Q: The target is a DUF3016 domain-containing protein from Alteromonas, possibly just one domain of it: MRNIWLGAIPALVMLGASPAHAAELTVNWDAPEDFTDVKPVNEGRKHFRERTLQTLETYLSELAATLPPQQKLSLTVTDLDLAGEVWPSSFVGLGNSSADVRLVKRLYIPKMTFRYTLVDETGALVKQADVRLKDMGFMDGVSSRIKEEPLGYEKHMIKEWFTEEFEPQLSAKL

The starting design is an 82-residue minibinder: MEYKLEPIRITQEIGDLYFVVEINPDDGNVELDIRVLRGDGSLIGEIRKKLPPNVDSEADEIELIRIGVKILYAVIAAVAAQ

Co-folded model of the target and the binder:
């Protein structure tokens, strides 16, 4: 007994096309346990890492949604160095503190290393590059609201790169 | 050559709360900006306090960081007592 679907799916085929609405994003995090700095202050290492990468991936999806909707953006991320450094509370002379802190100073620069590929609806290459982000000015200028959020420095660094990198694609919107 | 205080941020995450103490230069003085946020970035509370100037060296900066960390933990403890 086979219920082979014998041309009886005209509703699936005959439905009017739903327009493509947002560019798709795929992120491959390559060996993320080896990233330079994705260190928690009060949390398990794996749990913090997974939560952090998911937050950045969600943000990248929001940025990618601003590309022409037929396009697909793929990243392979090979390193992440969060802004700041984790300092043990004992290092700063507070002997009865139970948890570390993340200290953000101008010299503790956020960094991200990845490659990306942008393709159109036919799979033809639109753009690709190897990228090494180093936001040396991440503490300069007027603080923006995004920088005040968790992972705000990293999100700002990514947004600045994305906006400049894909300006031709953003400007080509009809 | 000449020491210059630059912005410093001290952070801690506990549960769904994000605790921040910022140490900012403010026209020859220092301003502390103390915030508590939820994980979604929404602000629960904020206090700003100006301190008298006396940060002329890296050693002074380290003492100011120690004060900031102590304030951070005091705020964490105050929130936990709720």
């Amino acid at each position: 007994m086979r219920n082979i679907w014998l041309g009886a799916i005209p509703a699936l085929v005959m439905l009017g096309a739903s327009p493509a609405h947002a560019a798709e994003l795929t992120v491959n995090w390559d060996a993320p346990e080896d990233f330079t700095d994705v260190k928690p202050v009060n949390e398990g290492r794996k749990h913090f890492r997974e939560r952090t990468l998911q937050t950045l991936e969600t943000y990248l999806s929001e940025l990618a949604a601003t590309l022409p909707p037929q396009q697909k953006l793929s990243l392979t991320v090979t390193d992440l160095d969060l802004a700041g450094e984790v300092w043990p509370s004992s290092f700063v002379g507070l002997g009865n503190s139970s948890a570390d802190v993340r200290l953000v100073k101008r010299l503790y620069i956020p960094k991200m290393t990845f490659r990306y590929t942008l393709v159109d609806e036919t799979g033809a290459l639109v753009k690709q590059a190897d990228v090494r982000l180093k936001d040396m000015g991440f503490m300069d200028g007027v603080s923006s609201r995004i920088k005040e959020e968790p992972l705000g420095y990293e999100k700002h660094m990514i947004k600045e790169w994305f906006t400049e990198e894909f300006e031709p694609q953003l400007s080509a919107k009809l | 050559m000449e020491y210059k205080l630059e912005p410093i941020r001290i952070t801690q995450e506990i549960g769904d709360l994000y605790f921040v103490v910022e140490i900012n230069p403010d026209d020859g003085n220092v301003e502390l900006d103390i915030r508590v946020l939820r994980g979604d970035g929404s602000l629960i509370g904020e206090i700003r306090k100006k301190l008298p100037p006396n940060v002329d060296s890296e050693a002074d900066e380290i003492e100011l960081i120690r004060i900031g960390v102590k304030i951070l933990y005091a705020v964490i403890a105050a929130v936990a007592a709720q």

What is the site like?

A: It centers on the target strand V101 to V104, flanked by hydrophobic V92 and L94 and a charged stretch, K147 to E149. Every structure and binding effect here is computed, not measured, however plausible it seems.

Q: What does E6L+R9W+I14W do to the binder?

A: Originally, E6 forms a salt bridge with target R106, R9 hydrogen-bonds to target V104, K147 and Y153, and I14 grazes target N42. Predicted affinity is much lower. W9 keeps the backbone pairing with V104 but loses the other hydrogen bonds, and L6 loses the salt bridge. Hydrophobic packing probably cannot repay those losses.

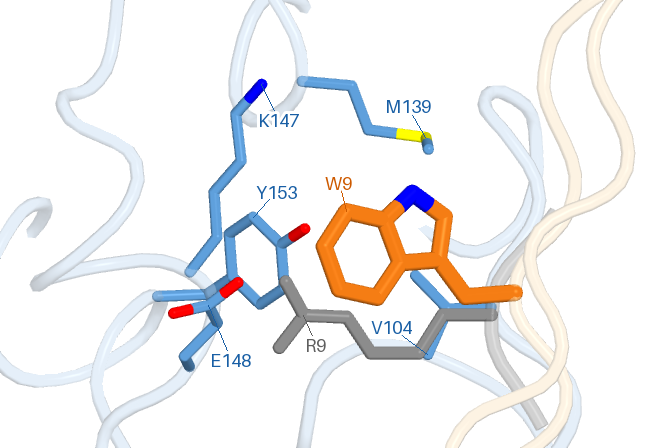
R9W near target V104, K147 and Y153, with the old side chain gray, the new one orange and target residues blue. Here and below, any dashes link polar atoms that lie close in one sampled model; the text follows the consensus of the predictions, so the two can differ.

Q: And I10R+T11D+E61P?

A: I10 rests on target V101, T11 pairs its backbone with target R102, and E61 forms a salt bridge with target K105. This candidate is predicted to impair binding severely. The binder sits differently, with none of the new residues in steady contact. Charges in the pairing strand or proline in the helix could be responsible.

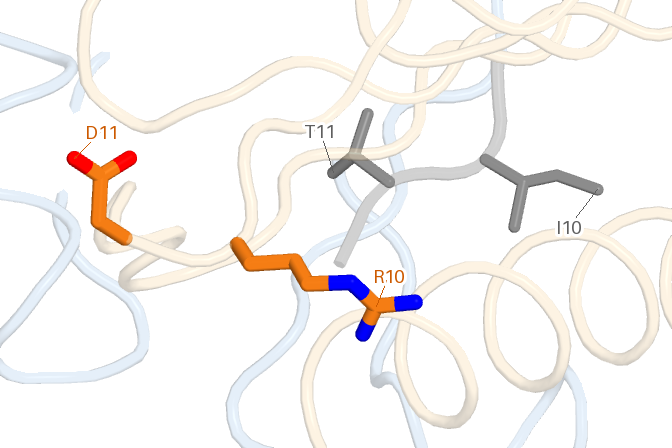
I10R+T11D, with the old binder overlaid on the new pose.

Q: What about G41K+A59E+Y73L?

A: G41 skims target E149 and P150, A59 has no lasting contact, and Y73 lies against target L94, S97 and A99. The combination is expected to hurt. K41 gains a salt bridge to E149, but L73 hardly reaches L94 and A99, so losing the ring may outweigh that gain.

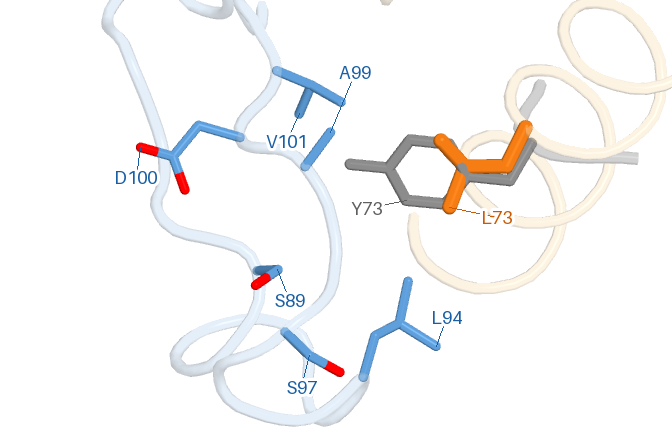
Y73L beside target L94, S97 and A99.

Q: How does E6P+Q12E+Y73F fare?

A: E6 pairs with target R106, while Q12 and Y73 hydrogen-bond to the target backbone at D100 and A99, respectively. Predicted affinity falls sharply. The binder cannot be placed reliably, so contacts offer no explanation.

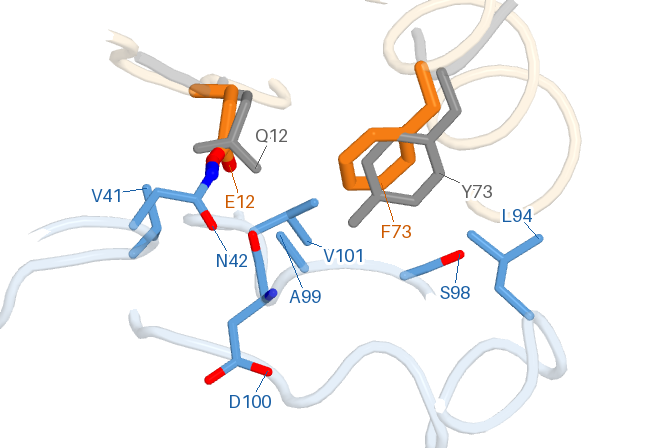
Q12E+Y73F near target V41, L94, A99 and D100.

Q: And E6Q+I14H+K70M?

A: E6 has its salt bridge, I14 brushes target N42, and K70 leans on target L94. Predicted affinity is essentially unchanged, so the starting design stays. Q6 hydrogen-bonds to target R106, H14 still brushes N42, and M70 loses contact. A new backbone hydrogen bond from binder E13 to N42 may offset small losses.

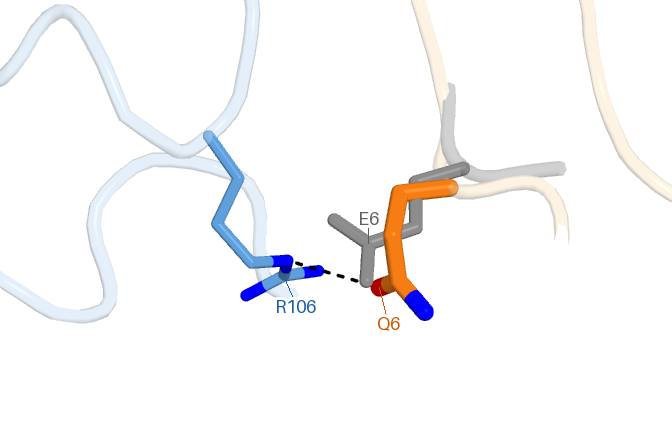
E6Q beside target R106.

Q: What happens with R9Q+K70R+Y73F?

A: R9 contacts target V104, K147 and Y153, while K70 and Y73 share target L94. This is predicted to improve binding, and all three substitutions carry forward. Q9 retains its bonds to V104 and Y153, R70 only grazes L94, and F73 meets target L94, A99 and V101. Phenylalanine may suit that hydrophobic patch, though no substitution can be credited alone.

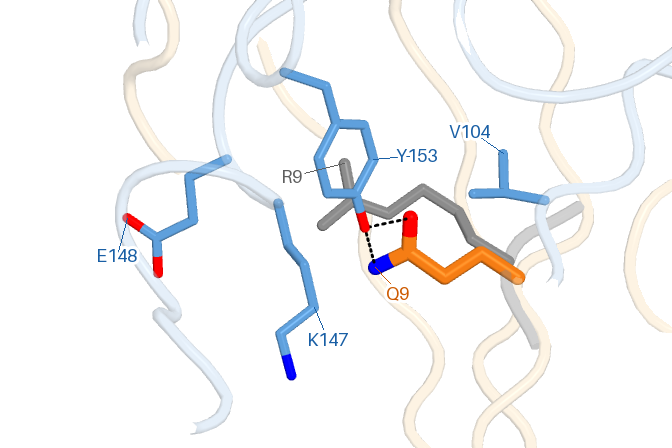
R9Q among target V104, K147, E148 and Y153.

Q: From there, what about R35A+L72Q+F73L?

A: R35 and L72 lightly touch target K147 and V101, respectively, and F73 covers the hydrophobic patch. Predicted affinity is far lower than for the best design so far. A35 still grazes K147, Q72 loses contact, and L73 merely skims target L94. Poorer coverage of the patch is a likely cause.

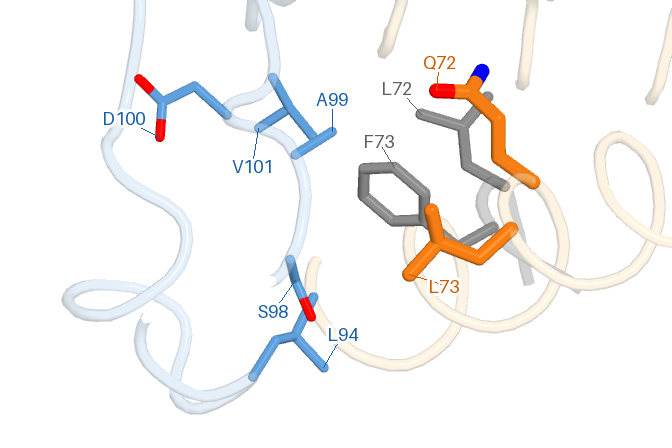
L72Q+F73L near target L94, A99 and V101.

Q: And R35E+I65L+F73L?

A: R35 and F73 start as before, and I65 nestles against target W87 and L103. This is expected to hurt badly. E35 sits near the like-charged target E148, L65 loses W87, and L73 keeps only target L94. Repulsion and thinner packing plausibly add up.

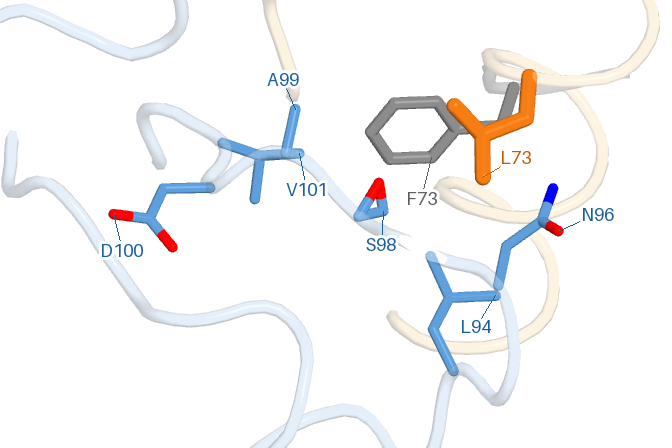
F73L with target L94, A99 and V101.

Q: What does E13D+R38L+R70W do?

A: E13 forms a salt bridge with target R51, close to target E43, while R38 and R70 graze target P150 and L94, respectively. The candidate is predicted to impair binding. D13 keeps the bridge, L38 loses its slight contact, and W70 settles on L94. These contacts do not clearly explain the decline.

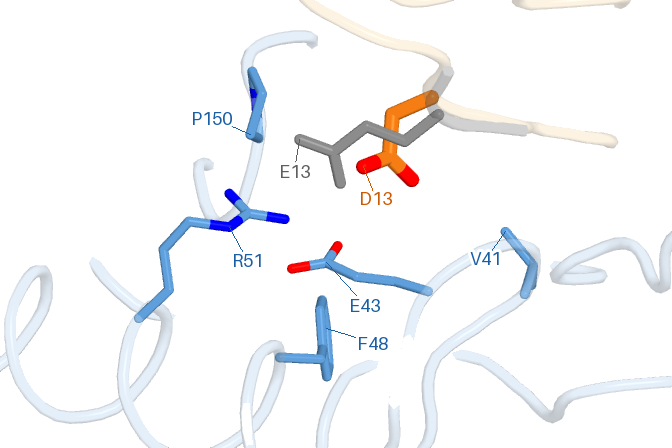
E13D near target E43, F48 and R51.

Q: How about T11Q+Q12H+I14A?

A: T11 pairs with target R102, Q12 contacts target V41 and D100, and I14 brushes target N42. Predicted affinity drops steeply. Q11 touches target V104 but loses the backbone pairing, and neither H12 nor A14 holds a contact. The strand seems to loosen, perhaps because alanine favors strands less than isoleucine does.

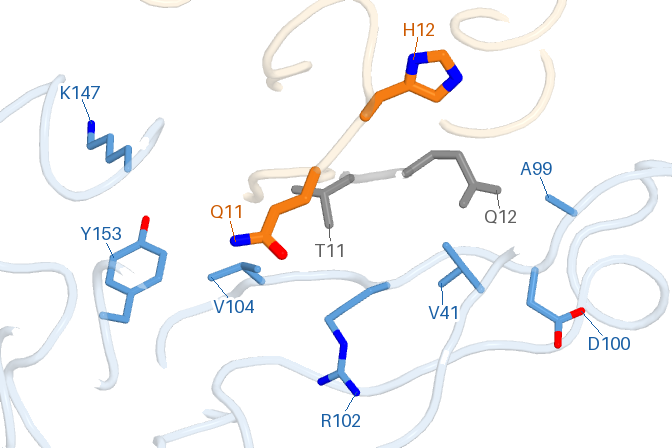
T11Q+Q12H near target V41, D100, R102 and V104.

Q: And T11Q+Q12H+G41R?

A: T11 and Q12 start with those same contacts, and G41 skims target E148 and E149. This is expected to help, and it becomes the best design so far. Q11 keeps the pairing with target R102 and adds V104. H12 lies against target V41, N42 and A99 and bonds to the D100 backbone. R41 forms a salt bridge with E149 despite nearby target R145, and binder R35 gains one with E148. The contrast with the previous candidate suggests that keeping I14, adding R41, or both make the difference.

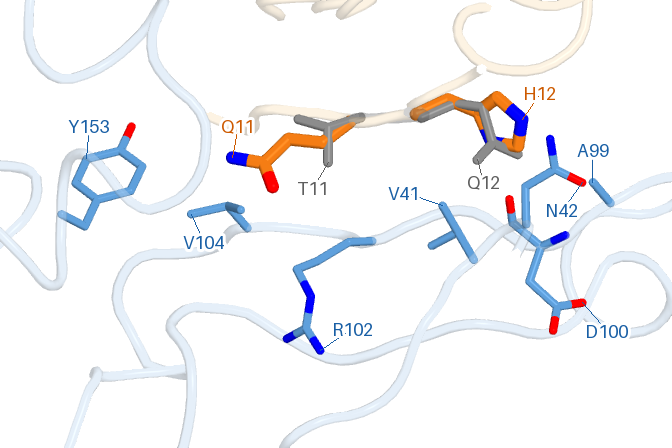
T11Q+Q12H near target V41, N42, A99, R102 and V104.

Q: What about Q9K+E22I+R70E?

A: Q9 bonds to target V104, K147 and Y153, E22 forms a salt bridge with K147, and R70 now rests on target L94. The set is predicted to impair binding greatly. No dependable pose emerges, so an unfavorable charge balance near K147 is only a guess.

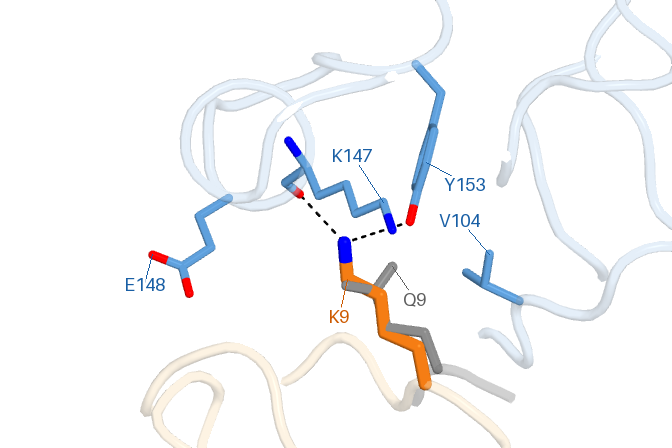
Q9K beside target V104, K147 and Y153.

Q: And Y18N+L37Y+I65M?

A: Y18 spans target E148 to P150, L37 touches E148, and I65 contacts target W87 and L103. Predicted affinity is lower. N18 loses contact, Y37 stays on E148, and M65 trades W87 for target F91. Removing the ring at position 18 may be the main cost, but that is not isolated.

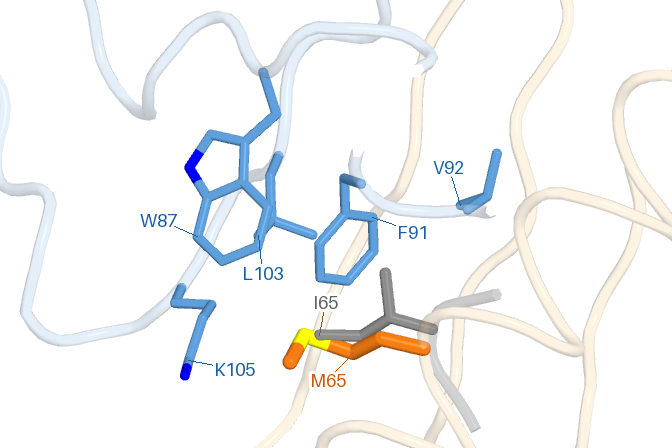
I65M among target W87, F91 and L103.

Q: What comes of E13R+Y18F+V69I?

A: E13 engages target N42 and R51, Y18 covers target E148 to P150, and V69 meets target V92, L94 and V101. Predicted binding is about level, and the candidate is not kept. R13 loses the salt bridge and faces R51's like charge, F18 preserves the ring's contacts, and I69 swaps L94 for target F91. Packing may compensate for the charge mismatch.

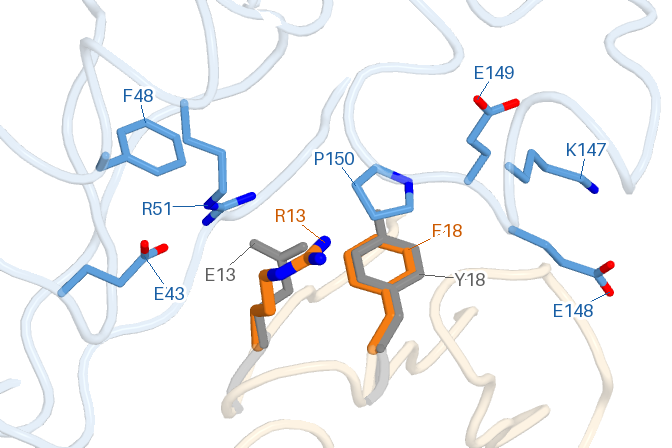
E13R+Y18F near target R51, E148, E149 and P150.

Q: And E13R+Y18M+F73I?

A: E13 and Y18 start as just described, with F73 on target L94, A99 and V101. These substitutions are expected to hurt. R13 again faces target R51, M18 has no stable contact, and I73 only brushes target L94 and S97. Since E13R is tolerated in the previous combination, the lost rings are the likelier cause.

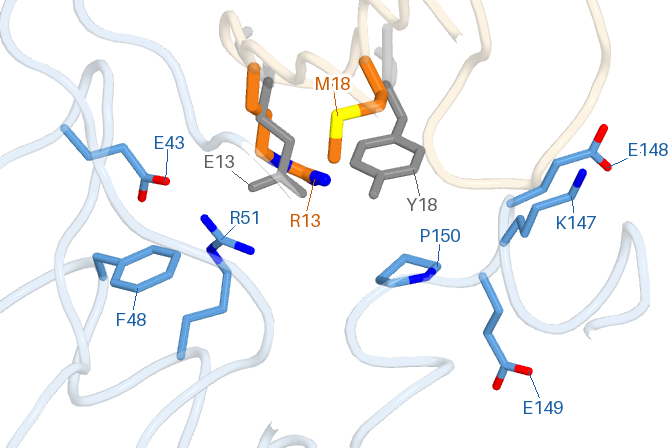
E13R+Y18M near target R51, E148, E149 and P150.

Q: Which design is best overall?

A: The one carrying R9Q+T11Q+Q12H+G41R+K70R+Y73F, with far higher predicted affinity than the start and a confidently modelled interface: MEYKLEPIQIQHEIGDLYFVVEINPDDGNVELDIRVLRGDRSLIGEIRKKLPPNVDSEADEIELIRIGVRILFAVIAAVAAQ

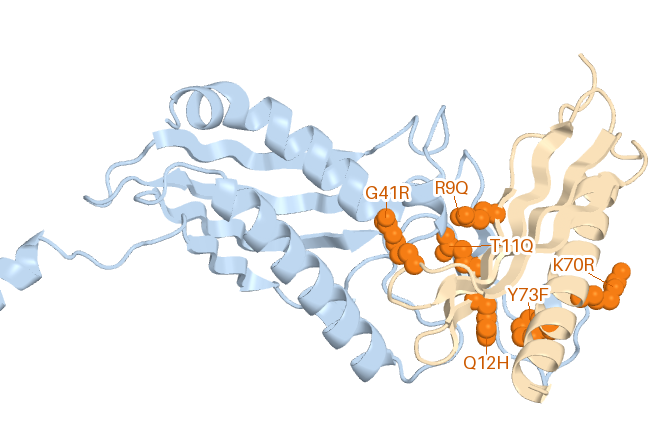
The final complex, with the target pale blue, the binder pale orange and side chains that differ from the start as orange spheres.

Q: What does this target want from a binder?

A: The predictions favor a strand whose backbone pairs with target V104 and R102 through binder positions 9 and 11. Glutamine suits both, alongside hydrophobic I8 and I10, with H12 reaching target V41 and N42.

On the binder's helix, they favor hydrophobic residues at 65 and 69 and an aromatic ring at 73, together covering target W87, V92, L94, V101 and L103. Another ring, tyrosine or phenylalanine at binder position 18, suits target E148 to P150. Around these, binder R35 and R41 complement target E148 and E149, while binder E6, E22 and E61 meet target R106, K147 and K105.

They disfavor non-aromatic replacements at 18 or 73, prolines at 6 or 61, and added charges at 10 to 12. Because the substitutions come in groups, each of these preferences remains an inference.